# A helical minibinder against a HAMP domain-containing protein

The binder covers a largely hydrophobic strip along two helices of its target, a HAMP domain-containing protein from Pseudomonadota. It is 74 residues long and lays its first and third helices against this surface.

Target sequence: SLVIGMRLAKRFIVPINFLAEAAKKISHGDLSARAYDNRIHSAEMSELLYNFNDMAQKLEVSVKNAHVWNAAIAHELRTPITVSYT

Starting binder: DEDIKELLNTMIKIMEILFDIISAYNKYPSDKVKKLYKKYKKEVKDVKDSNDSEDVRKEAVKVLSEFIKELKKL

Predicted complex (target, then binder):
């Protein structure tokens, strides 16, 4: 069971890291970044990856429609902090 | 145990990044975004009170997925 637990942990953490990397790219201005993993996932992980990519798609379309994508957004995202109150 | 801790910490980092992204694209970030972030951060932290099993990992993934679904409604 310990071996099974370790293998299950890798099956969750690897795709979660793909999501984290895609989110980081979006935060730095790359609105086309997505979290894709070709491996077979649990239903919960598949739903998570889908919902993230769907949100990223809607965000990219919204930004491009508003014509605000380039300078102002990229500059604000270059100085990320954990939580901002300003 | 350590693998669960790494998973939950990574998920919290993802939630922080998503909060920053939404705040940057909304000229006036709403109290809704702050409340959603605080609520789901607490839910992710509460998951680790469970046994270290596949169910704990699935629940954490589900919590993060629900957070994203709520962000899409904004």
């Amino acid at each position: 069971s310990l071996v099974i637990g370790m293998r299950l942990a890798k099956r969750f953490i690897v795709p979660i890291n793909f999501l984290a990397e895609a989110a980081k790219k979006i935060s730095h201005g790359d609105l086309s970044a997505r979290a894709y993993d070709n491996r077979i996932h649990s239903a919960e992980m598949s739903e998570l990856l889908y919902n993230f990519n769907d949100m990223a798609q809607k965000l990219e379309v919204s930004v491009k429609n508003a014509h605000v994508w380039n300078a102002a957004i990229a500059h604000e995202l270059r100085t990320p902090i954990t939580v901002s109150y300003t | 145990d350590e693998d669960i801790k790494e998973l939950l910490n990574t998920m919290i980092k993802i939630m922080e990044i998503l909060f920053d992204i939404i705040s940057a694209y909304n000229k006036y970030p709403s109290d809704k975004v702050k409340k959603l972030y605080k609520k789901y951060k607490k839910e992710v932290k509460d998951v680790k009170d469970s046994n270290d099993s596949e169910d704990v990992r699935k629940e954490a993934v589900k919590v993060l997925s629900e957070f994203i679904k709520e962000l899409k409604k904004l």

Binder helix 1 runs along the target from Phe12 and Ile16 to Ile26 and Ser27, while helix 3 crosses target Phe12, Leu48, Asn51 and Met55. All structures and outcomes here are computed predictions from a model's assessment of the interface, not measurements. Each trial modifies the baseline, the best design so far, and is compared with it.

## The far ends of helices 1 and 3

Trial 1 makes Ala24Trp and Lys34Asn, and the modelled interaction gets much weaker. Binder Ala24 only grazes target Glu76 and Leu77, whereas tryptophan lies against Ile73 and Glu76. Position 34, on binder helix 2, has no lasting contact either way, so the contacts do not explain the loss.

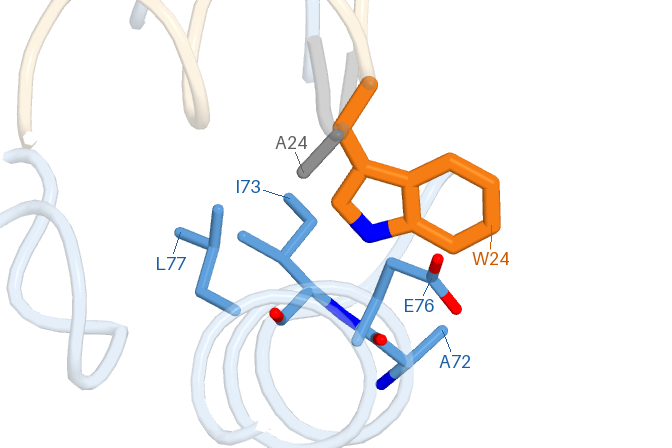
Ala24Trp, with the old side chain gray, the new one orange, and target Ile73, Glu76 and Leu77 blue. The close-ups each come from a single predicted structure, whose polar contacts are dashed; a bond that most other predictions lack is treated as absent in the text.

Trial 2, Glu16Ala with Lys69Ala, scores far below the baseline. Alanine at 69 gives up a salt bridge to target Glu47 and packing against Asn51. That may contribute, though binder Glu16, which makes no steady contact, could matter indirectly.

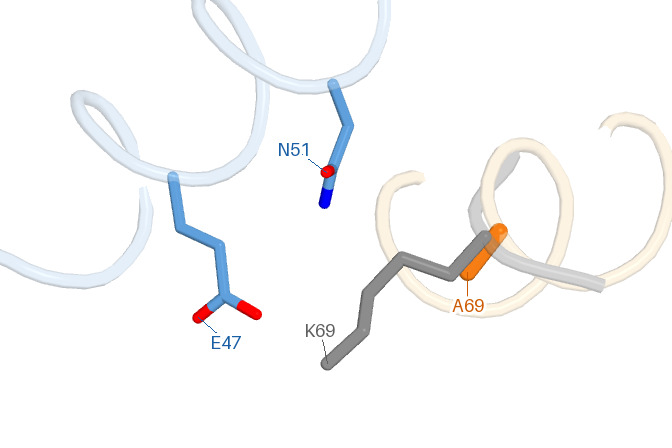
Lys69Ala beside target Glu47 and Asn51.

## The hydrophobic strip and its edges

Ala24Leu and Leu64Tyr, in trial 3, are predicted to destabilize the complex severely. Binder Leu64 normally rests on target Leu48, and the variant cannot be placed reliably. A bulky, polar-tipped tyrosine may fit that site poorly.

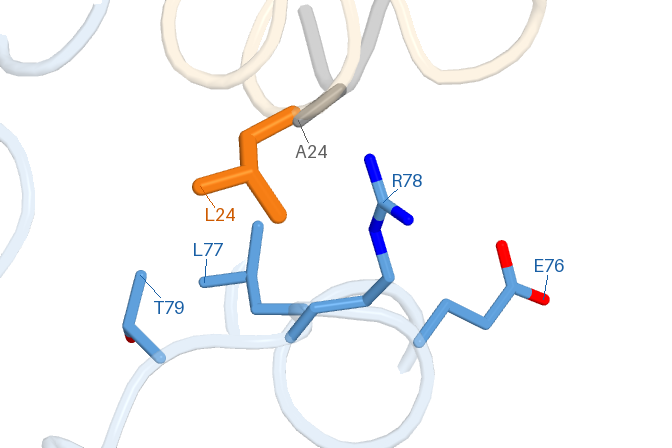
Ala24Leu near target Glu76 and Leu77.

Trial 4 pairs Leu18Phe with Ile21Met and falls far below the baseline, with no dependable binding geometry. In the baseline, Leu18 meets target Phe52 and Met55, and Ile21 meets target Ile26 and Ser27. Both replacements are hydrophobic, which suggests that shape matters too.

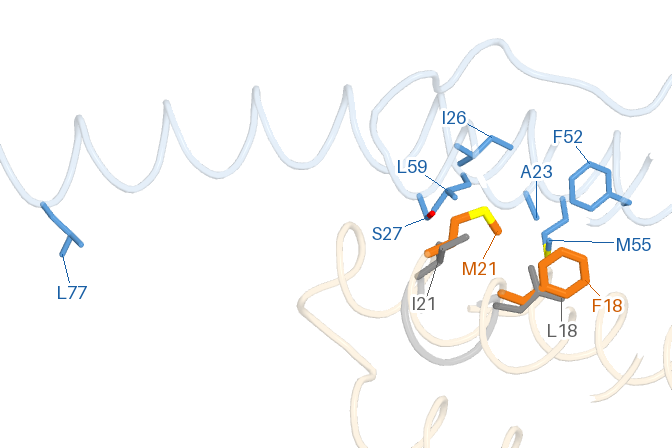
Leu18Phe and Ile21Met among target Ile26, Ser27, Phe52 and Met55.

With Ala24Leu and Tyr37His in trial 5, the modelled interaction gets much weaker. Leu24 merely brushes target Ser27, position 37 stays off the interface, and binder Leu18, Glu54 and Lys58 each lose a contact. Every enlargement of Ala24 has fared badly, although always alongside another change.

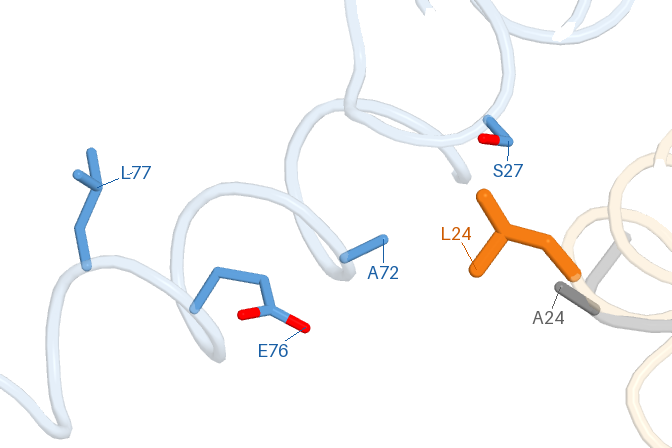
Ala24Leu with target Ser27, Glu76 and Leu77.

Trial 6, Tyr37Asn with Arg57Ile, is predicted to weaken binding greatly. Arginine's long side chain spans target Ala9 and Phe12, while isoleucine reaches only Phe12. Binder Asp3, Glu6 and Glu54 also lose packing, and binder Lys58 ends up near target Arg11, where like charges may repel.

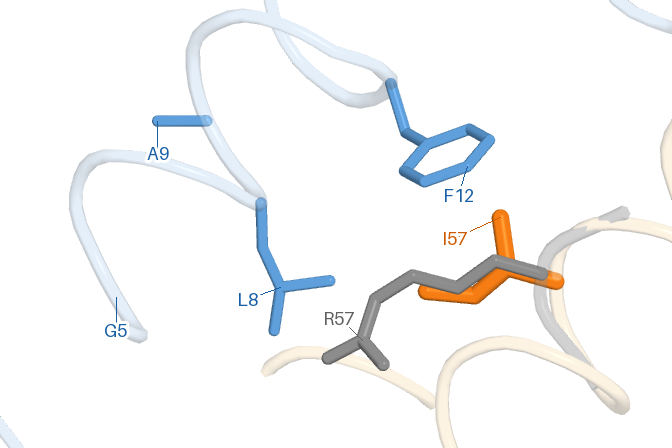
Arg57Ile facing target Leu8, Ala9 and Phe12.

Phe19Leu and Tyr25Met put trial 7 below the baseline, though less drastically. Methionine keeps the tyrosine's contacts with target Leu59 and Val63 but loses Ile73, so the broad ring may cover this patch better. Binder position 19 makes no steady contact in either form.

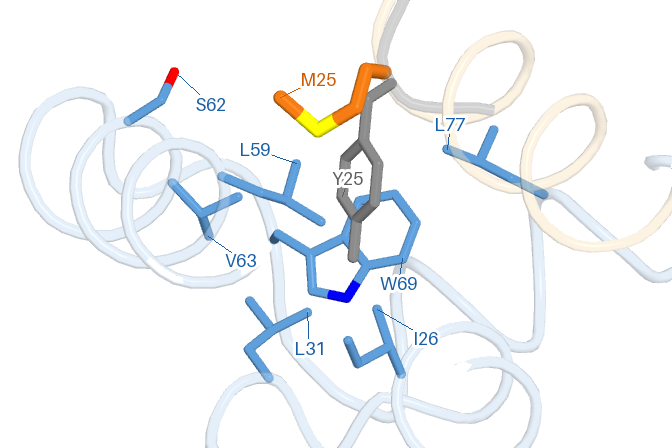
Tyr25Met near target Leu59, Ser62 and Val63.

Trial 8 combines Ile21Val and Val61Ile and scores far below the baseline. Both keep their target partners: Ile26 and Ser27 for position 21, and Phe12, Glu44, Met45 and Leu48 for position 61. However, binder Glu54 and Lys58 lose target Leu8 and Phe12, respectively, hinting at a small shift in how the binder sits.

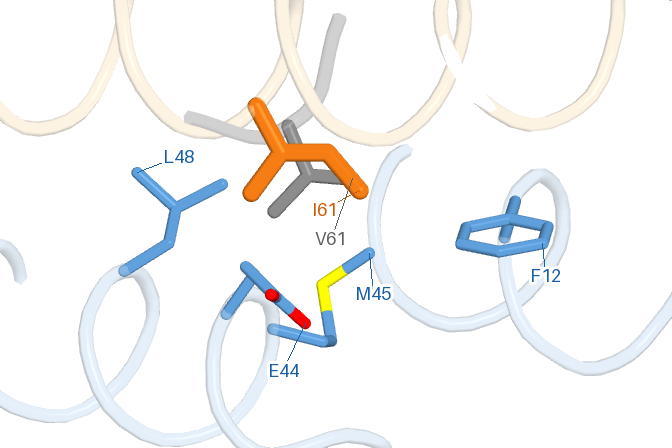
Val61Ile among target Phe12, Glu44, Met45 and Leu48.

In trial 9, Leu64Ala and Ser65Asp are predicted to destabilize the complex badly, and the binder's placement becomes uncertain. Both original residues touch target Leu48, and the serine hydrogen-bonds to target Asn51. Alanine probably leaves a gap, while aspartate would bring negative charge near target Glu47.

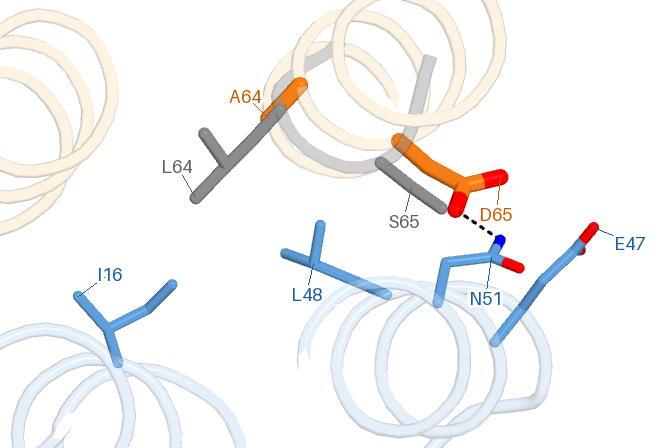
Leu64Ala and Ser65Asp beside target Glu47, Leu48 and Asn51.

Trial 10 introduces Leu18Ser and Arg57Trp, and the modelled interaction is far weaker, with no trustworthy arrangement to inspect. Serine removes hydrophobic surface opposite target Phe52 and Met55, and tryptophan may crowd target Ala9 and Phe12. Either could be responsible.

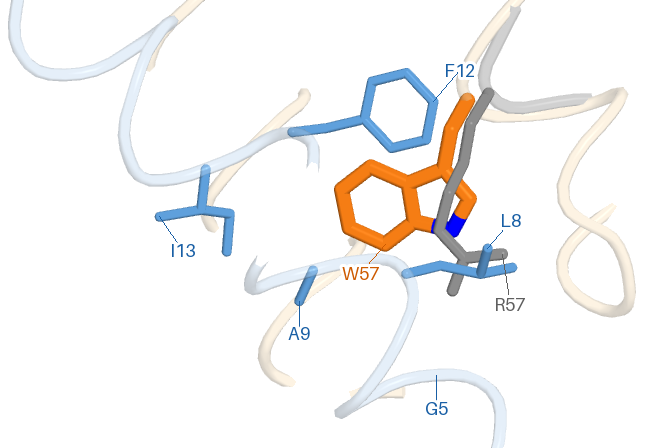
Arg57Trp near target Ala9, Phe12 and Ile13.

## The start of helix 1 and the end of helix 3

Leu7Val with Ile21Val, trial 11, scores far below the baseline. Binder Leu7 reaches target Phe12, Ile13 and Ile16, but the shorter valine misses Ile16. Val21 keeps its partners, yet binder Glu54 and Lys58 lose the same contacts as in trial 8, so the shared Ile21Val may contribute.

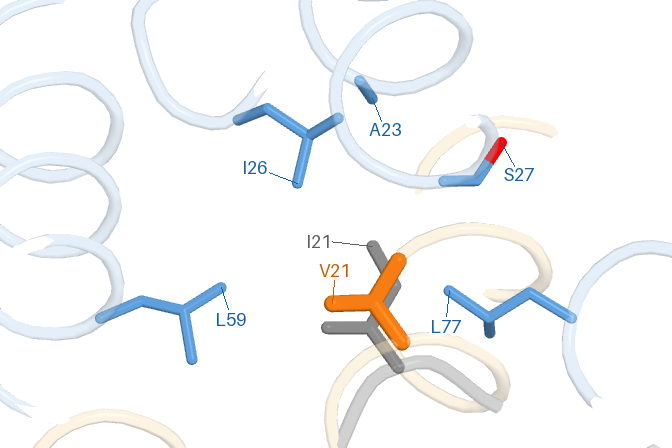
Ile21Val beside target Ala23, Ile26 and Ser27.

Trial 12 makes Asp3Tyr and Lys34Tyr, which are predicted to weaken binding sharply. Tyr3 adds target Met6 and Ile13 to the existing Ala9 contact, and Tyr34 finds target Tyr85. Meanwhile binder Leu7 loses target Ile13, and binder Glu54 loses target Leu8. The peripheral gains may come at the expense of more useful packing.

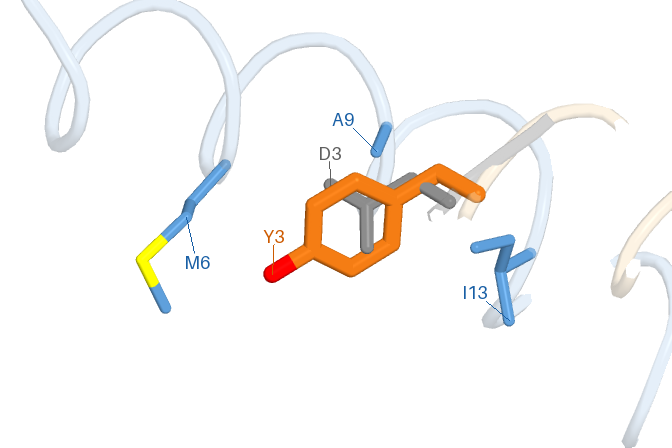
Asp3Tyr with target Met6, Ala9 and Ile13.

Trial 13 makes Glu2Gly and Leu7Phe, and the modelled interaction gets stronger. Phe7 retains target Phe12, Ile13 and Ile16, and its ring plausibly covers them more fully than leucine. Binder Glu54 picks up target Phe12, while binder Glu6 loses target Ile13. Position 2 has no lasting contact, but an effect of glycine cannot be excluded. Both changes enter the baseline.

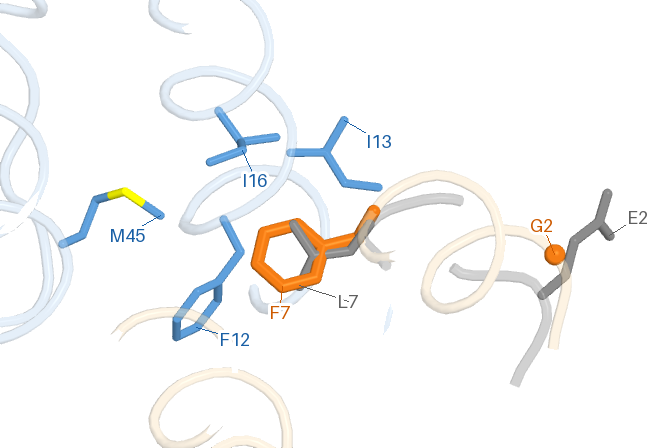
Leu7Phe and Glu2Gly, with target Phe12, Ile13 and Ile16.

Thr10Arg and Lys72Phe, in trial 14, score above this new baseline. Arg10 keeps the contact with target Ile16 and adds a hydrogen bond to Asn17. Phe72 gives up the lysine's hydrogen bond to target Asn51 and salt bridge to Asp54, but stays on Met55, a good partner for an aromatic ring. It also removes a positive charge near target Lys58.

Either change could supply the gain, which comes despite binder Ile14 and Ile68 each losing a contact and Lys69 losing its salt bridge. That bridge therefore looks dispensable here, whatever its role in trial 2. Both changes are carried forward.

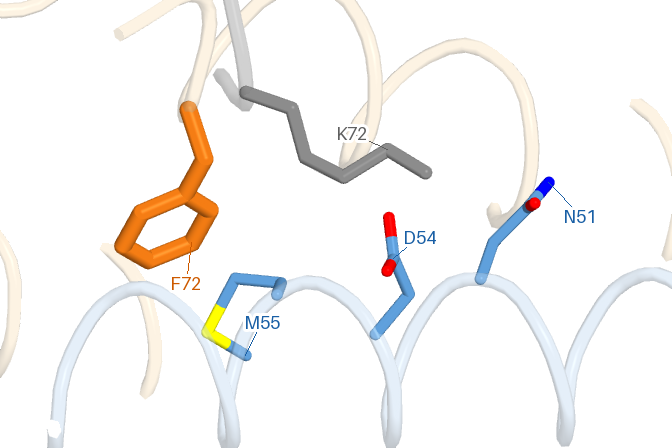
Lys72Phe beside target Asn51, Asp54 and Met55.

## Around target Phe12, Ile16 and Leu48

Trial 15, Val44Ala with Val61Thr, is predicted to destabilize the complex greatly and yields no reliable placement. Threonine resembles valine in shape but would put a hydroxyl against target Phe12, Met45 and Leu48. Binder Val44 lies off the interface and might support the fold.

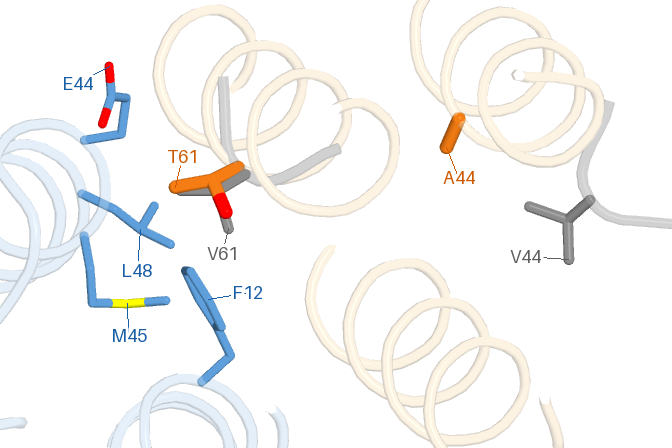
Val61Thr and Val44Ala, with target Phe12, Glu44, Met45 and Leu48.

Trial 16 pairs Val61Thr with Asp3Met instead and also scores far below the baseline, again without a settled geometry. Binder Asp3 has no steady contact in this baseline, making the shared threonine the likelier cause, though it is never tested alone.

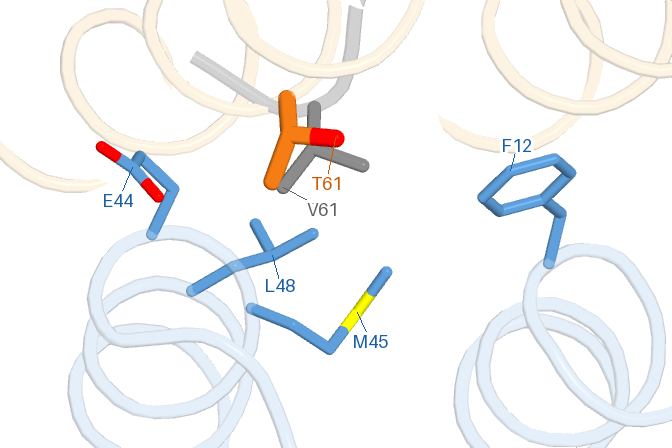
Val61Thr among target Phe12, Met45 and Leu48.

With Phe7Ala and Ile68Leu in trial 17, predicted binding weakens greatly and the docking becomes uncertain. Alanine strips away the ring covering target Phe12, Ile13 and Ile16, probably the larger disturbance. Leucine also alters the branching that faces target Asn51 and Phe52.

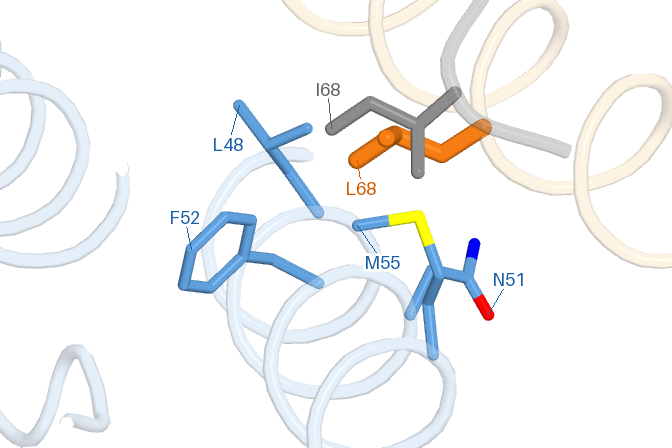
Ile68Leu near target Asn51, Phe52 and Met55.

Asp1Ile and Val61Met, trial 18, leave the modelled interaction much weaker. Position 1 loses a glancing touch on target Ala9, Met61 keeps the valine's partners, and binder Ile14 and Pro29 gain target Ile16 and Tyr85, respectively. These contacts do not explain the drop, though methionine may fit less snugly.

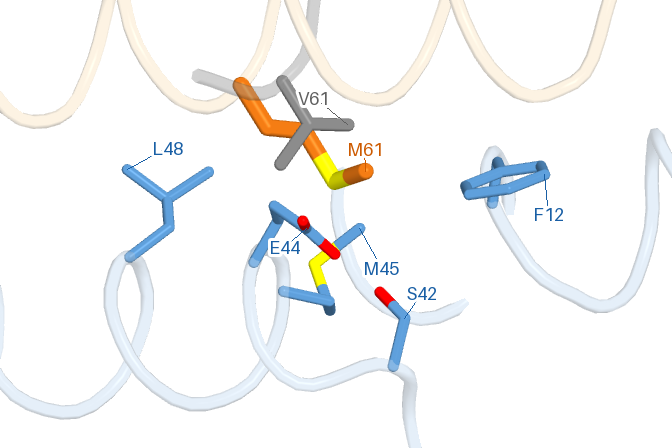
Val61Met among target Phe12, Ser42, Met45 and Leu48.

Trial 19, Asp1Asn with Met11Phe, scores far below the baseline, and no convincing complex emerges. Binder Asp1 is peripheral, whereas Met11 rests on target Ile16, where a rigid ring may not fit as a flexible chain does.

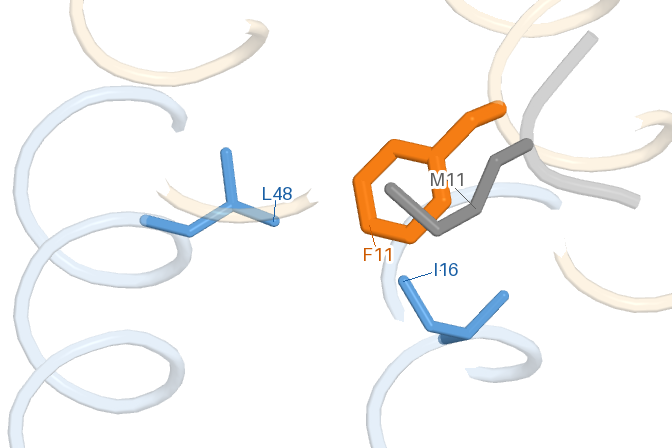
Met11Phe near target Ile16 and Leu48.

## The whole interface

The best design comes from trial 14 and carries Glu2Gly, Leu7Phe, Thr10Arg and Lys72Phe. Its interface is predicted with confidence.

Final binder: DGDIKEFLNRMIKIMEILFDIISAYNKYPSDKVKKLYKKYKKEVKDVKDSNDSEDVRKEAVKVLSEFIKELFKL

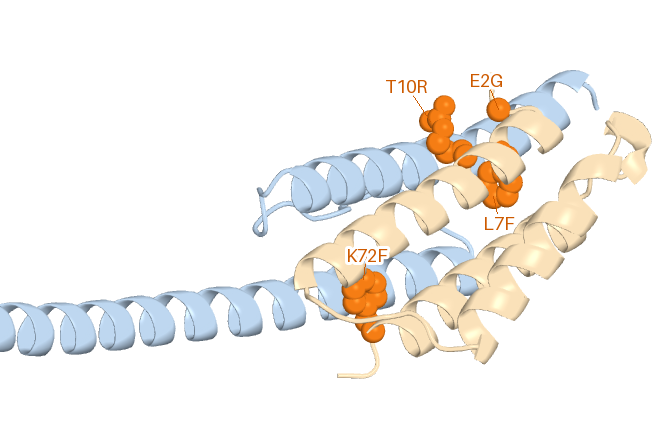
The final complex, with the target pale blue, the binder pale orange and side chains that differ from the start as orange spheres.

The predictions favor a closely fitted hydrophobic face. On binder helix 1, that means an aromatic residue at 7 over target Phe12, Ile13 and Ile16, methionine at 11, isoleucines at 14, 17 and 21, and tyrosine at 25 against target Leu59 and Val63. Arginine at 10 offers both packing and a hydrogen bond to target Asn17.

On binder helix 3, they favor a long arginine at 57 and a compact, nonpolar valine at 61 beside target Phe12. Leu64, Ser65 and Ile68 cover the patch formed by target Leu48, Asn51 and Phe52, with serine supplying a hydrogen bond, and Phe72 rests on target Met55.

Because all changes came in pairs, individual preferences remain inferences. The predictions argue against shrinking binder position 7, making 61 larger or polar, enlarging 24, charging 65, or reshaping 11, 18, 21 and 64. They also give no reason to trade established packing for extra contacts at the rim.